Researcher: The target is a zinc-finger-containing domain protein, possibly just one domain of it, and the binder is a nanobody.

Target sequence: MKLTQYQQSVYSGLQCPYCKSETKVVSEKYIYGRSYKDRSMICCVNFPTCRSYVGTHEEDGSSLGRLANKTLRQFKNRAHEHFDKIWMEDYHTRSETYELLSEYLEIPVDYTHIGFFNEETCKKVIDWSIKTYKDLKN

Starting nanobody: QVQLVESGGGLVQAEGSLRLSCLVSGDTLSFNVWGWYRQAPGKQREFVARIWNNGDTFYADSVRGRFTISKDNSKKTLYLQMGSLQPEDTAVYYCRLDFISDYWGQGTQVTVSS

Structure prediction before any mutation:
Amino acid sequence: MKLTQYQQSVYSGLQCPYCKSETKVVSEKYIYGRSYKDRSMICCVNFPTCRSYVGTHEEDGSSLGRLANKTLRQFKNRAHEHFDKIWMEDYHTRSETYELLSEYLEIPVDYTHIGFFNEETCKKVIDWSIKTYKDLKN
Amino acid sequence: QVQLVESGGGLVQAEGSLRLSCLVSGDTLSFNVWGWYRQAPGKQREFVARIWNNGDTFYADSVRGRFTISKDNSKKTLYLQMGSLQPEDTAVYYCRLDFISDYWGQGTQVTVSS
Repeated sequence: MKLTQYQQSVYSGLQCPYCKSETKVVSEKYIYGRSYKDRSMICCVNFPTCRSYVGTHEEDGSSLGRLANKTLRQFKNRAHEHFDKIWMEDYHTRSETYELLSEYLEIPVDYTHIGFFNEETCKKVIDWSIKTYKDLKN
Repeated sequence: QVQLVESGGGLVQAEGSLRLSCLVSGDTLSFNVWGWYRQAPGKQREFVARIWNNGDTFYADSVRGRFTISKDNSKKTLYLQMGSLQPEDTAVYYCRLDFISDYWGQGTQVTVSS
């Protein structure tokens, strides 16, 4: 399945999903006021008026996903908190857990990455993960 | 529709230099990112360098300080200036528009002899 051009630009961190504007590569210091690692970040060109940003992969500088404002970053953190327990506690492998999530969300597994998800999808991940973990534990 | 045509490859002595070009034609989007990749015989294709629309760059560790990616928007051309070439840089070099999914050029051969 091919993504739309908008989806490609947003998932690749090239277009801000809030302003629809271009993005730019900056340092952690530009975002946080100090640097913890010597790595690049991607933020909206309207930063800090638009405070959306995302990290990058160290090996090739590509985006970890969609630029996120504070609210979305909080949802992504909660999604990881509940989702990651399923495979970190060995109920399933990491890839099996993503395949199950892919089936639930009806999103192809290649695009089932929490870094790509908006708030609505993150909420579904949280709810699914909590229920799934509870069911597996019993 | 996007087309990418690489050129500038060839045979060069170790410590030499080459400049690769990639002519970009067709409809691109406002938010483009370009990259150079390479594939050595018997190896997987690997990332070399990336340039964003605003001119920001990123390099693989193996080429940082030796290679320079650049672009000329008026000529719709992407460049890779390769310096201090070594035999391990021998590969087919490809340009790519990363934003427009998996479109690749045909590649240009670079051979570095000792």

Where is the site?

Modeller: It spans helical residues such as Q5, Q8 and S12, loop residues L14, Q15 and E22, the T23–V25 strand, and the acidic E58–S62 loop. All structures and binding effects here are inferred by computation, not measured. Nanobody numbering is sequential.

Researcher: The first candidate has F31L and F99D. In CDR1, F31 rests against target Q15, S21 and E22; in CDR3, F99 meets target L14. Would these changes hurt binding?

Modeller: Yes, they're predicted to hurt badly, and no reliable pose emerges. Two aromatic rings go at once, so neither loss can be singled out.

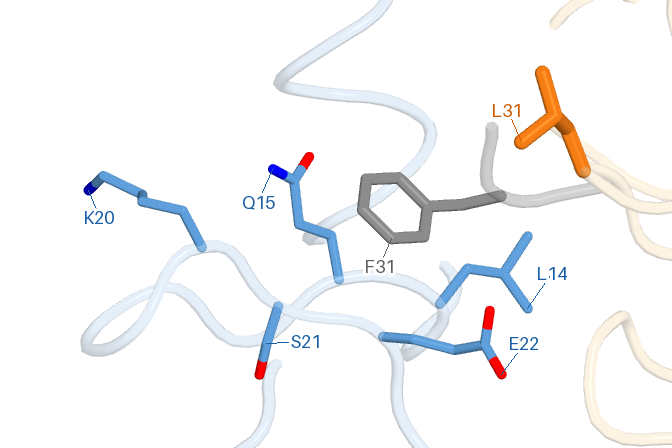
F31L on the earlier pose near target L14, Q15, S21 and E22, with the old side chain gray, the new orange and target residues blue. Here and below, any dashes link polar atoms that lie close in one sampled model; the text goes by what most predictions agree on, which may be fewer bonds.

Researcher: Back on the starting design, F99D comes with L29P, replacing a CDR1 leucine that contacts target Q5. A help, a hindrance or neither?

Modeller: A predicted help, making this the incumbent, our best so far. P29 only grazes target Q5, and D99 target S12 and S62. Binder F31, R50 and W52 gain contacts with target S9, S62 and G61 respectively, while binder D56 loses its hydrogen bond to the target's V25 backbone. The benefit may come from the nanobody settling differently.

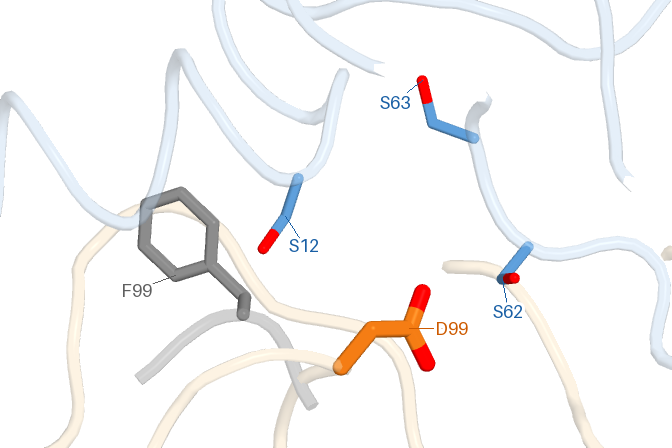
F99D near target S12, S62 and S63, with the old binder laid onto the new pose.

Researcher: Next come P29I and, in CDR2, N53L. The old residues brush target Q5 and E22 respectively. Is binding enhanced?

Modeller: No, predicted binding is greatly diminished, with no dependable pose. Such light contacts don't explain the loss.

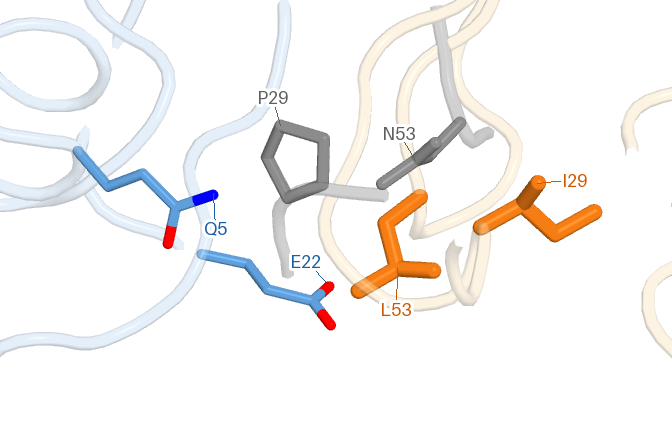
N53L and P29I with target Q5 and E22.

Researcher: Binder F31 now lies against target S9, L14, Q15, S21 and E22. Which direction does affinity move with F31N?

Modeller: Sharply downward in the prediction, and the binder's placement becomes uncertain. A small polar amide probably cannot replace a broad ring covering that surface.

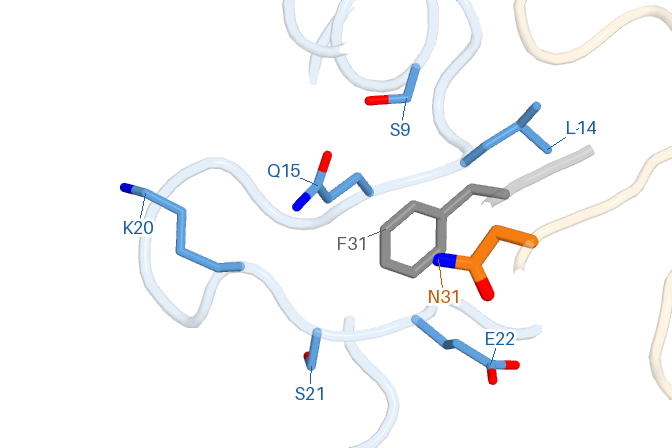
F31N on the earlier pose, among target S9, L14, Q15, S21 and E22.

Researcher: In CDR2, D56 just reaches target V25. What does D56E do to affinity?

Modeller: It's predicted to reduce it greatly. The longer glutamate does pack against V25, so contact alone doesn't explain this. Pressing a charge against a nonpolar side chain may be costly.

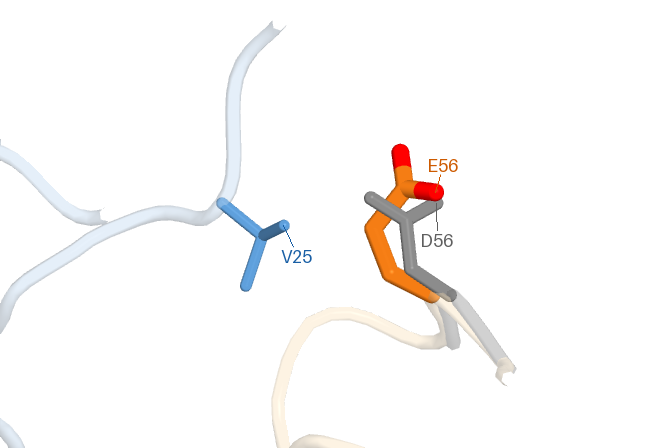
D56E beside target V25.

Researcher: In CDR3, I100 nestles against target Y11, S12 and F116, and S101 skims target Q8. Does I100L with S101D strengthen, weaken or preserve binding?

Modeller: Weakens it considerably, by this estimate, leaving no trustworthy pose. The aromatic patch may prefer isoleucine's shape, or the added charge may be unwelcome.

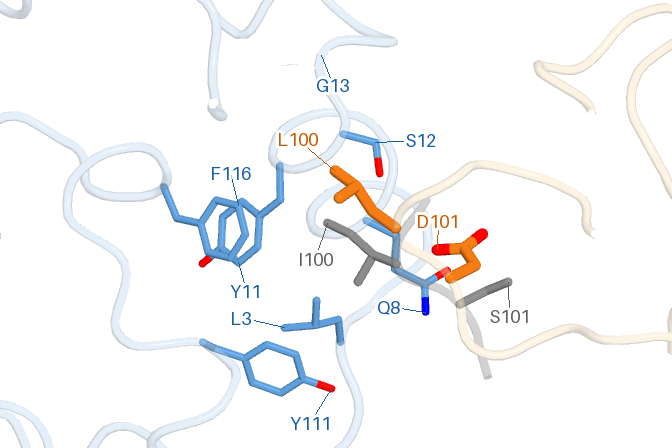
I100L and S101D on the earlier pose, near target Q8, Y11, S12 and F116.

Researcher: F31L returns, now with F58P. F31 covers the patch around target L14, and CDR2's F58 leans on target D60 and G61. Would this hurt?

Modeller: Yes, it's predicted to hurt severely, with no convincing pose. Proline could distort the binder's strand, though every candidate replacing F31 has fared badly, so losing that ring may suffice.

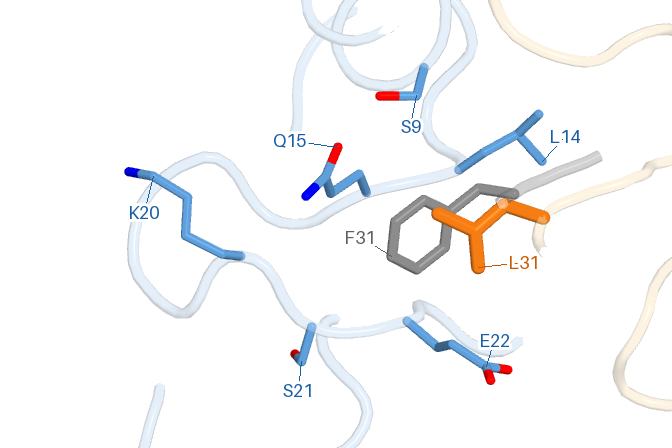
F31L on the earlier pose, among target S9, L14, Q15, S21 and E22.

Researcher: CDR2's W52 contacts target V25 and G61. What's your verdict on W52F?

Modeller: A major hindrance to predicted binding, and the pose is no longer clear. Being aromatic seems insufficient: tryptophan's larger ring system may be needed to bridge the target's strand and loop.

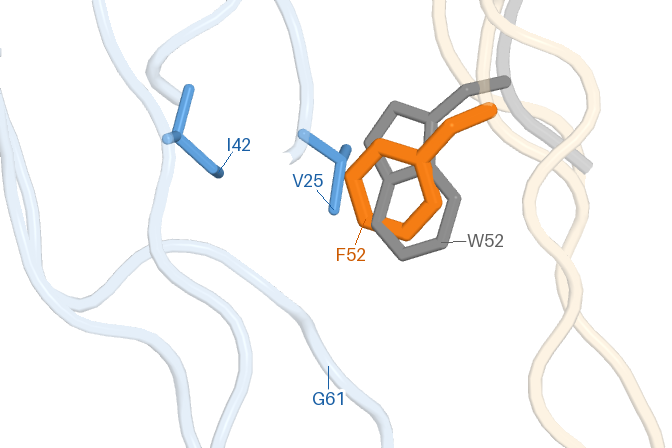
W52F with target V25, I42 and G61.

Researcher: D56P replaces the aspartate that lightly touches target V25. Is binding enhanced?

Modeller: Yes, enhanced in the prediction, and this becomes the incumbent. P56 sits against V25. Nearby, binder N54 gains packing and a hydrogen bond with target E22, plus a hydrogen bond to the target's T23 backbone. Proline removes a charge beside valine and may hold the CDR2 turn in a useful shape.

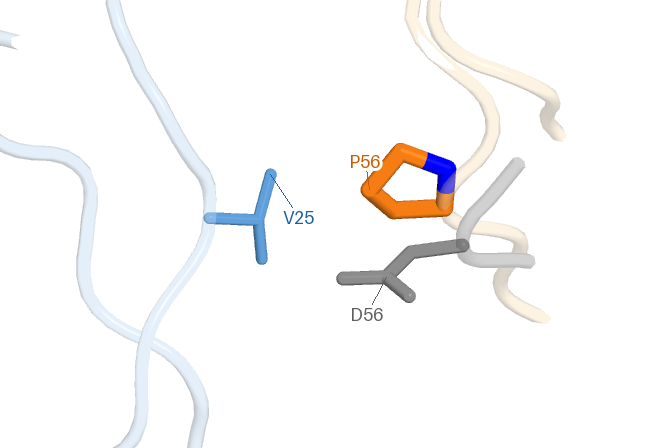
D56P beside target V25.

Researcher: In CDR3, D98 hydrogen-bonds to target S12, while S101 still skims target Q8. Which way does affinity move with D98G and S101N?

Modeller: Upward, as modelled, so both changes join the incumbent. N101 packs against Q8, G98 has no lasting target contact, and binder I100 loses its contact with S12. The longer amide, lost charge or added flexibility might outweigh the missing hydrogen bond, but their contributions can't be separated.

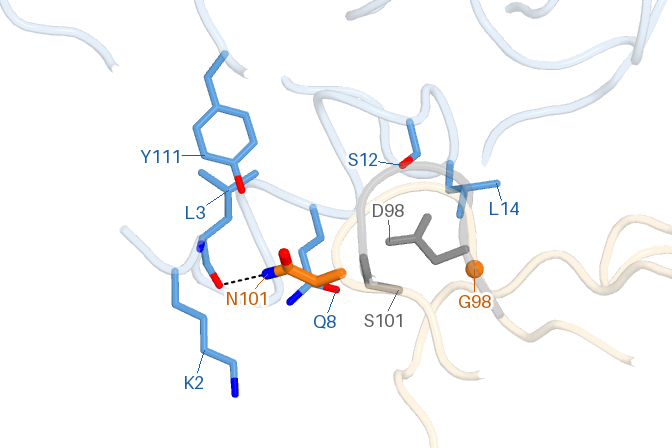
S101N and D98G with target Q8, S12, L14 and Y111.

Researcher: W52 spans target V25 and G61, and N101 meets target Q8. What do W52L and N101I do to affinity?

Modeller: They reduce predicted affinity steeply, and no credible pose remains. That fits a need for tryptophan's size, although removing the amide beside Q8 could contribute.

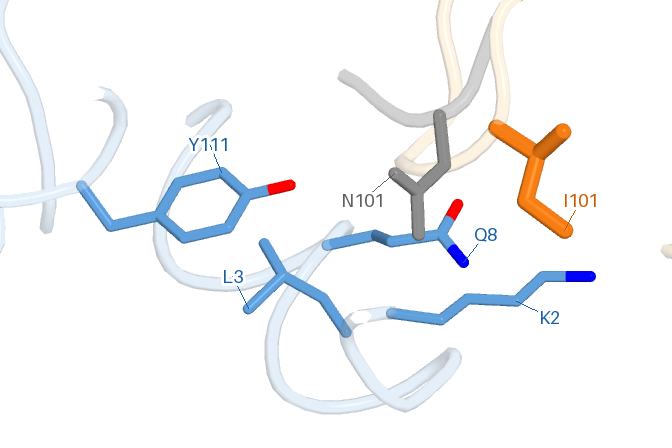
N101I on the earlier pose, near target K2, L3, Q8 and Y111.

Researcher: In CDR1, P29 grazes target Q5 and V33 contacts target L14. What's your best estimate for P29T with V33L?

Modeller: Much weaker predicted binding, without a settled pose. Leucine may crowd L14, or threonine may loosen a loop that proline restrains.

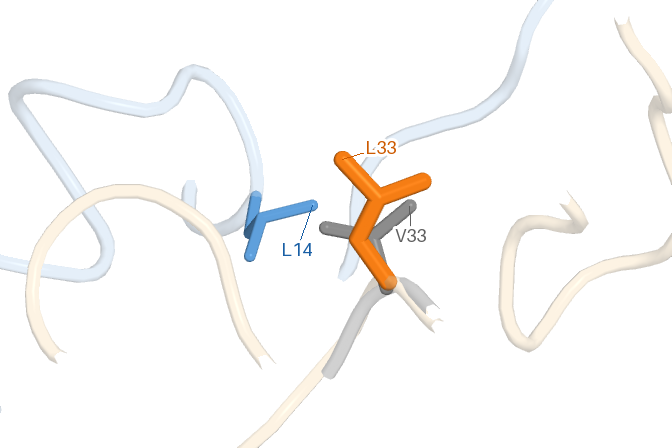
V33L on the earlier pose, beside target L14.

Researcher: D99 brushes target S12 and S62, and N101 rests on target Q8. Would restoring phenylalanine with D99F, alongside N101R, hurt binding?

Modeller: Yes, it's expected to hurt a lot. The pose shifts: F99 meets target Q15, S21 and E22, and R101 meets target Q5. Binder N32 gains contact with target E22 and hydrogen bonds to target T23 and the L14 backbone. But binder F31 loses target S9, L14 and Q15, suggesting the new contacts don't repay displacing it.

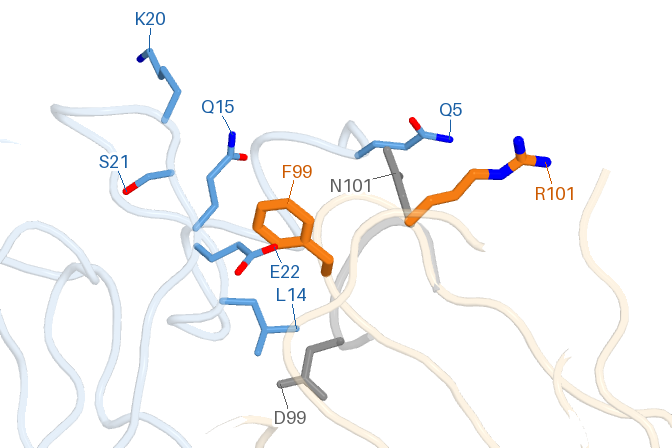
D99F and N101R near target Q5, Q15, S21 and E22, with the old binder laid onto the new pose.

Researcher: CDR2's R50 hydrogen-bonds to the target's D60 backbone and lies along its G61 and S62. Is R50N a help, a hindrance or neither?

Modeller: A large predicted hindrance, with the binder no longer reliably placed. Asparagine is probably too short to reach that backbone, and it lacks a positive charge to complement the acidic loop.

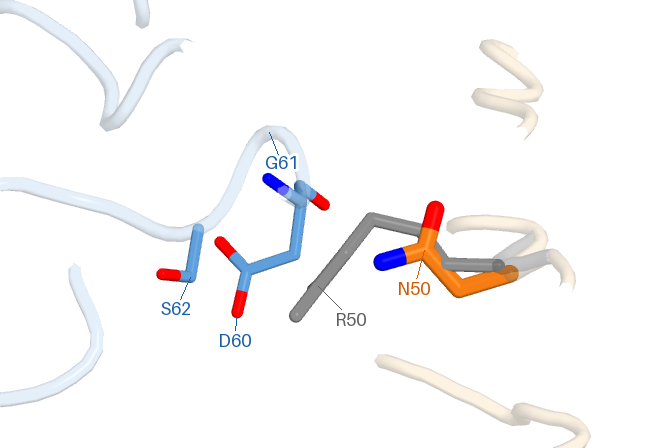
R50N on the earlier pose, near target D60, G61 and S62.

Researcher: N54 contacts target E22 and bonds to the target's T23 backbone; D99 lightly touches target S12 and S62. Do N54Y and D99T enhance binding?

Modeller: No, computed binding is much diminished, and no firm pose appears. Bulky tyrosine may disrupt the backbone hydrogen bond, though D99T could share the blame.

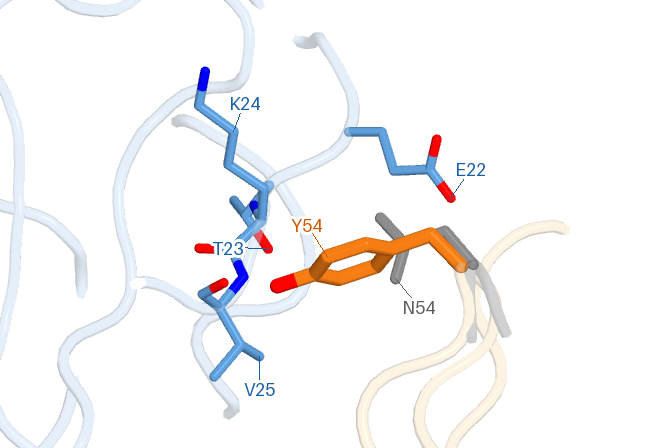
N54Y on the earlier pose, near target E22, T23, K24 and V25.

Researcher: P56 sits against target V25, and N101 against target Q8. Where does affinity go with P56V and N101T?

Modeller: Far downward, by prediction. T101 keeps the Q8 contact, and binder F58 and I100 pick up target E59 and S12 respectively. However, V56 scarcely reaches V25, and binder N54 loses its bond to the target's T23 backbone. That suggests proline's shape matters beyond being nonpolar, though N101T may also contribute.

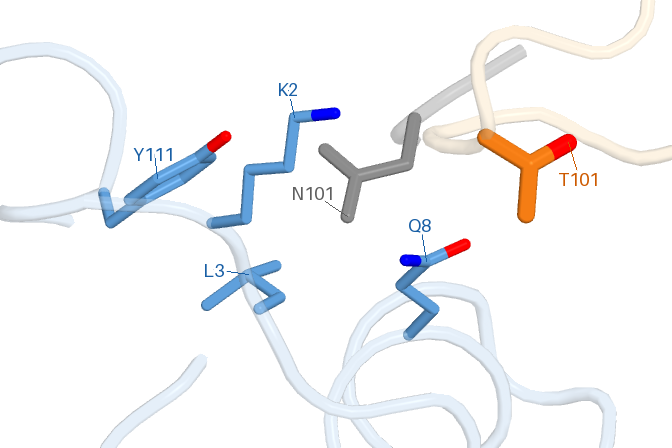
N101T with target K2, L3, Q8 and Y111.

Researcher: Which design is best overall?

Modeller: The incumbent carrying L29P, D56P, D98G, F99D and S101N. It's predicted to bind far better than the start, with a confidently modelled interface.

Final sequence: QVQLVESGGGLVQAEGSLRLSCLVSGDTPSFNVWGWYRQAPGKQREFVARIWNNGPTFYADSVRGRFTISKDNSKKTLYLQMGSLQPEDTAVYYCRLGDINDYWGQGTQVTVSS

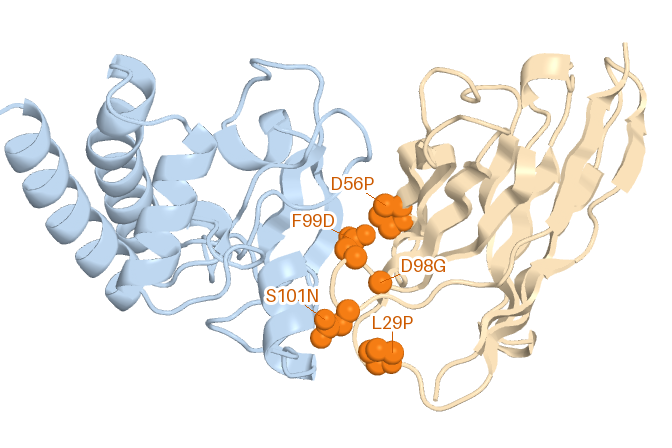
The final complex, with the target pale blue, the binder pale orange and side chains that differ from the start as orange spheres.

Researcher: What does this target want from a binder?

Modeller: The predictions favor large aromatics at two binder positions: F31 over target S9, L14, Q15 and E22, and W52 between target V25 and G61. They also favor long, positive R50 reaching the target's D60 backbone. A single substitution at each of these is very costly.

In CDR2, they favor rigid P56 against target V25, with polar N54 bonding to the target's T23 backbone. The remaining contacts lack isolated evidence: binder V33 on target L14, aromatic F47 and F58 on target D60, nonpolar I100 on target Y11 and F116, and the amide of N101 on target Q8. Binder P29, G98 and D99 touch little but belong to favored pairs of changes.

The predictions argue against shrinking binder F31, R50 or W52, putting glutamate at position 56, or adding contacts that displace F31.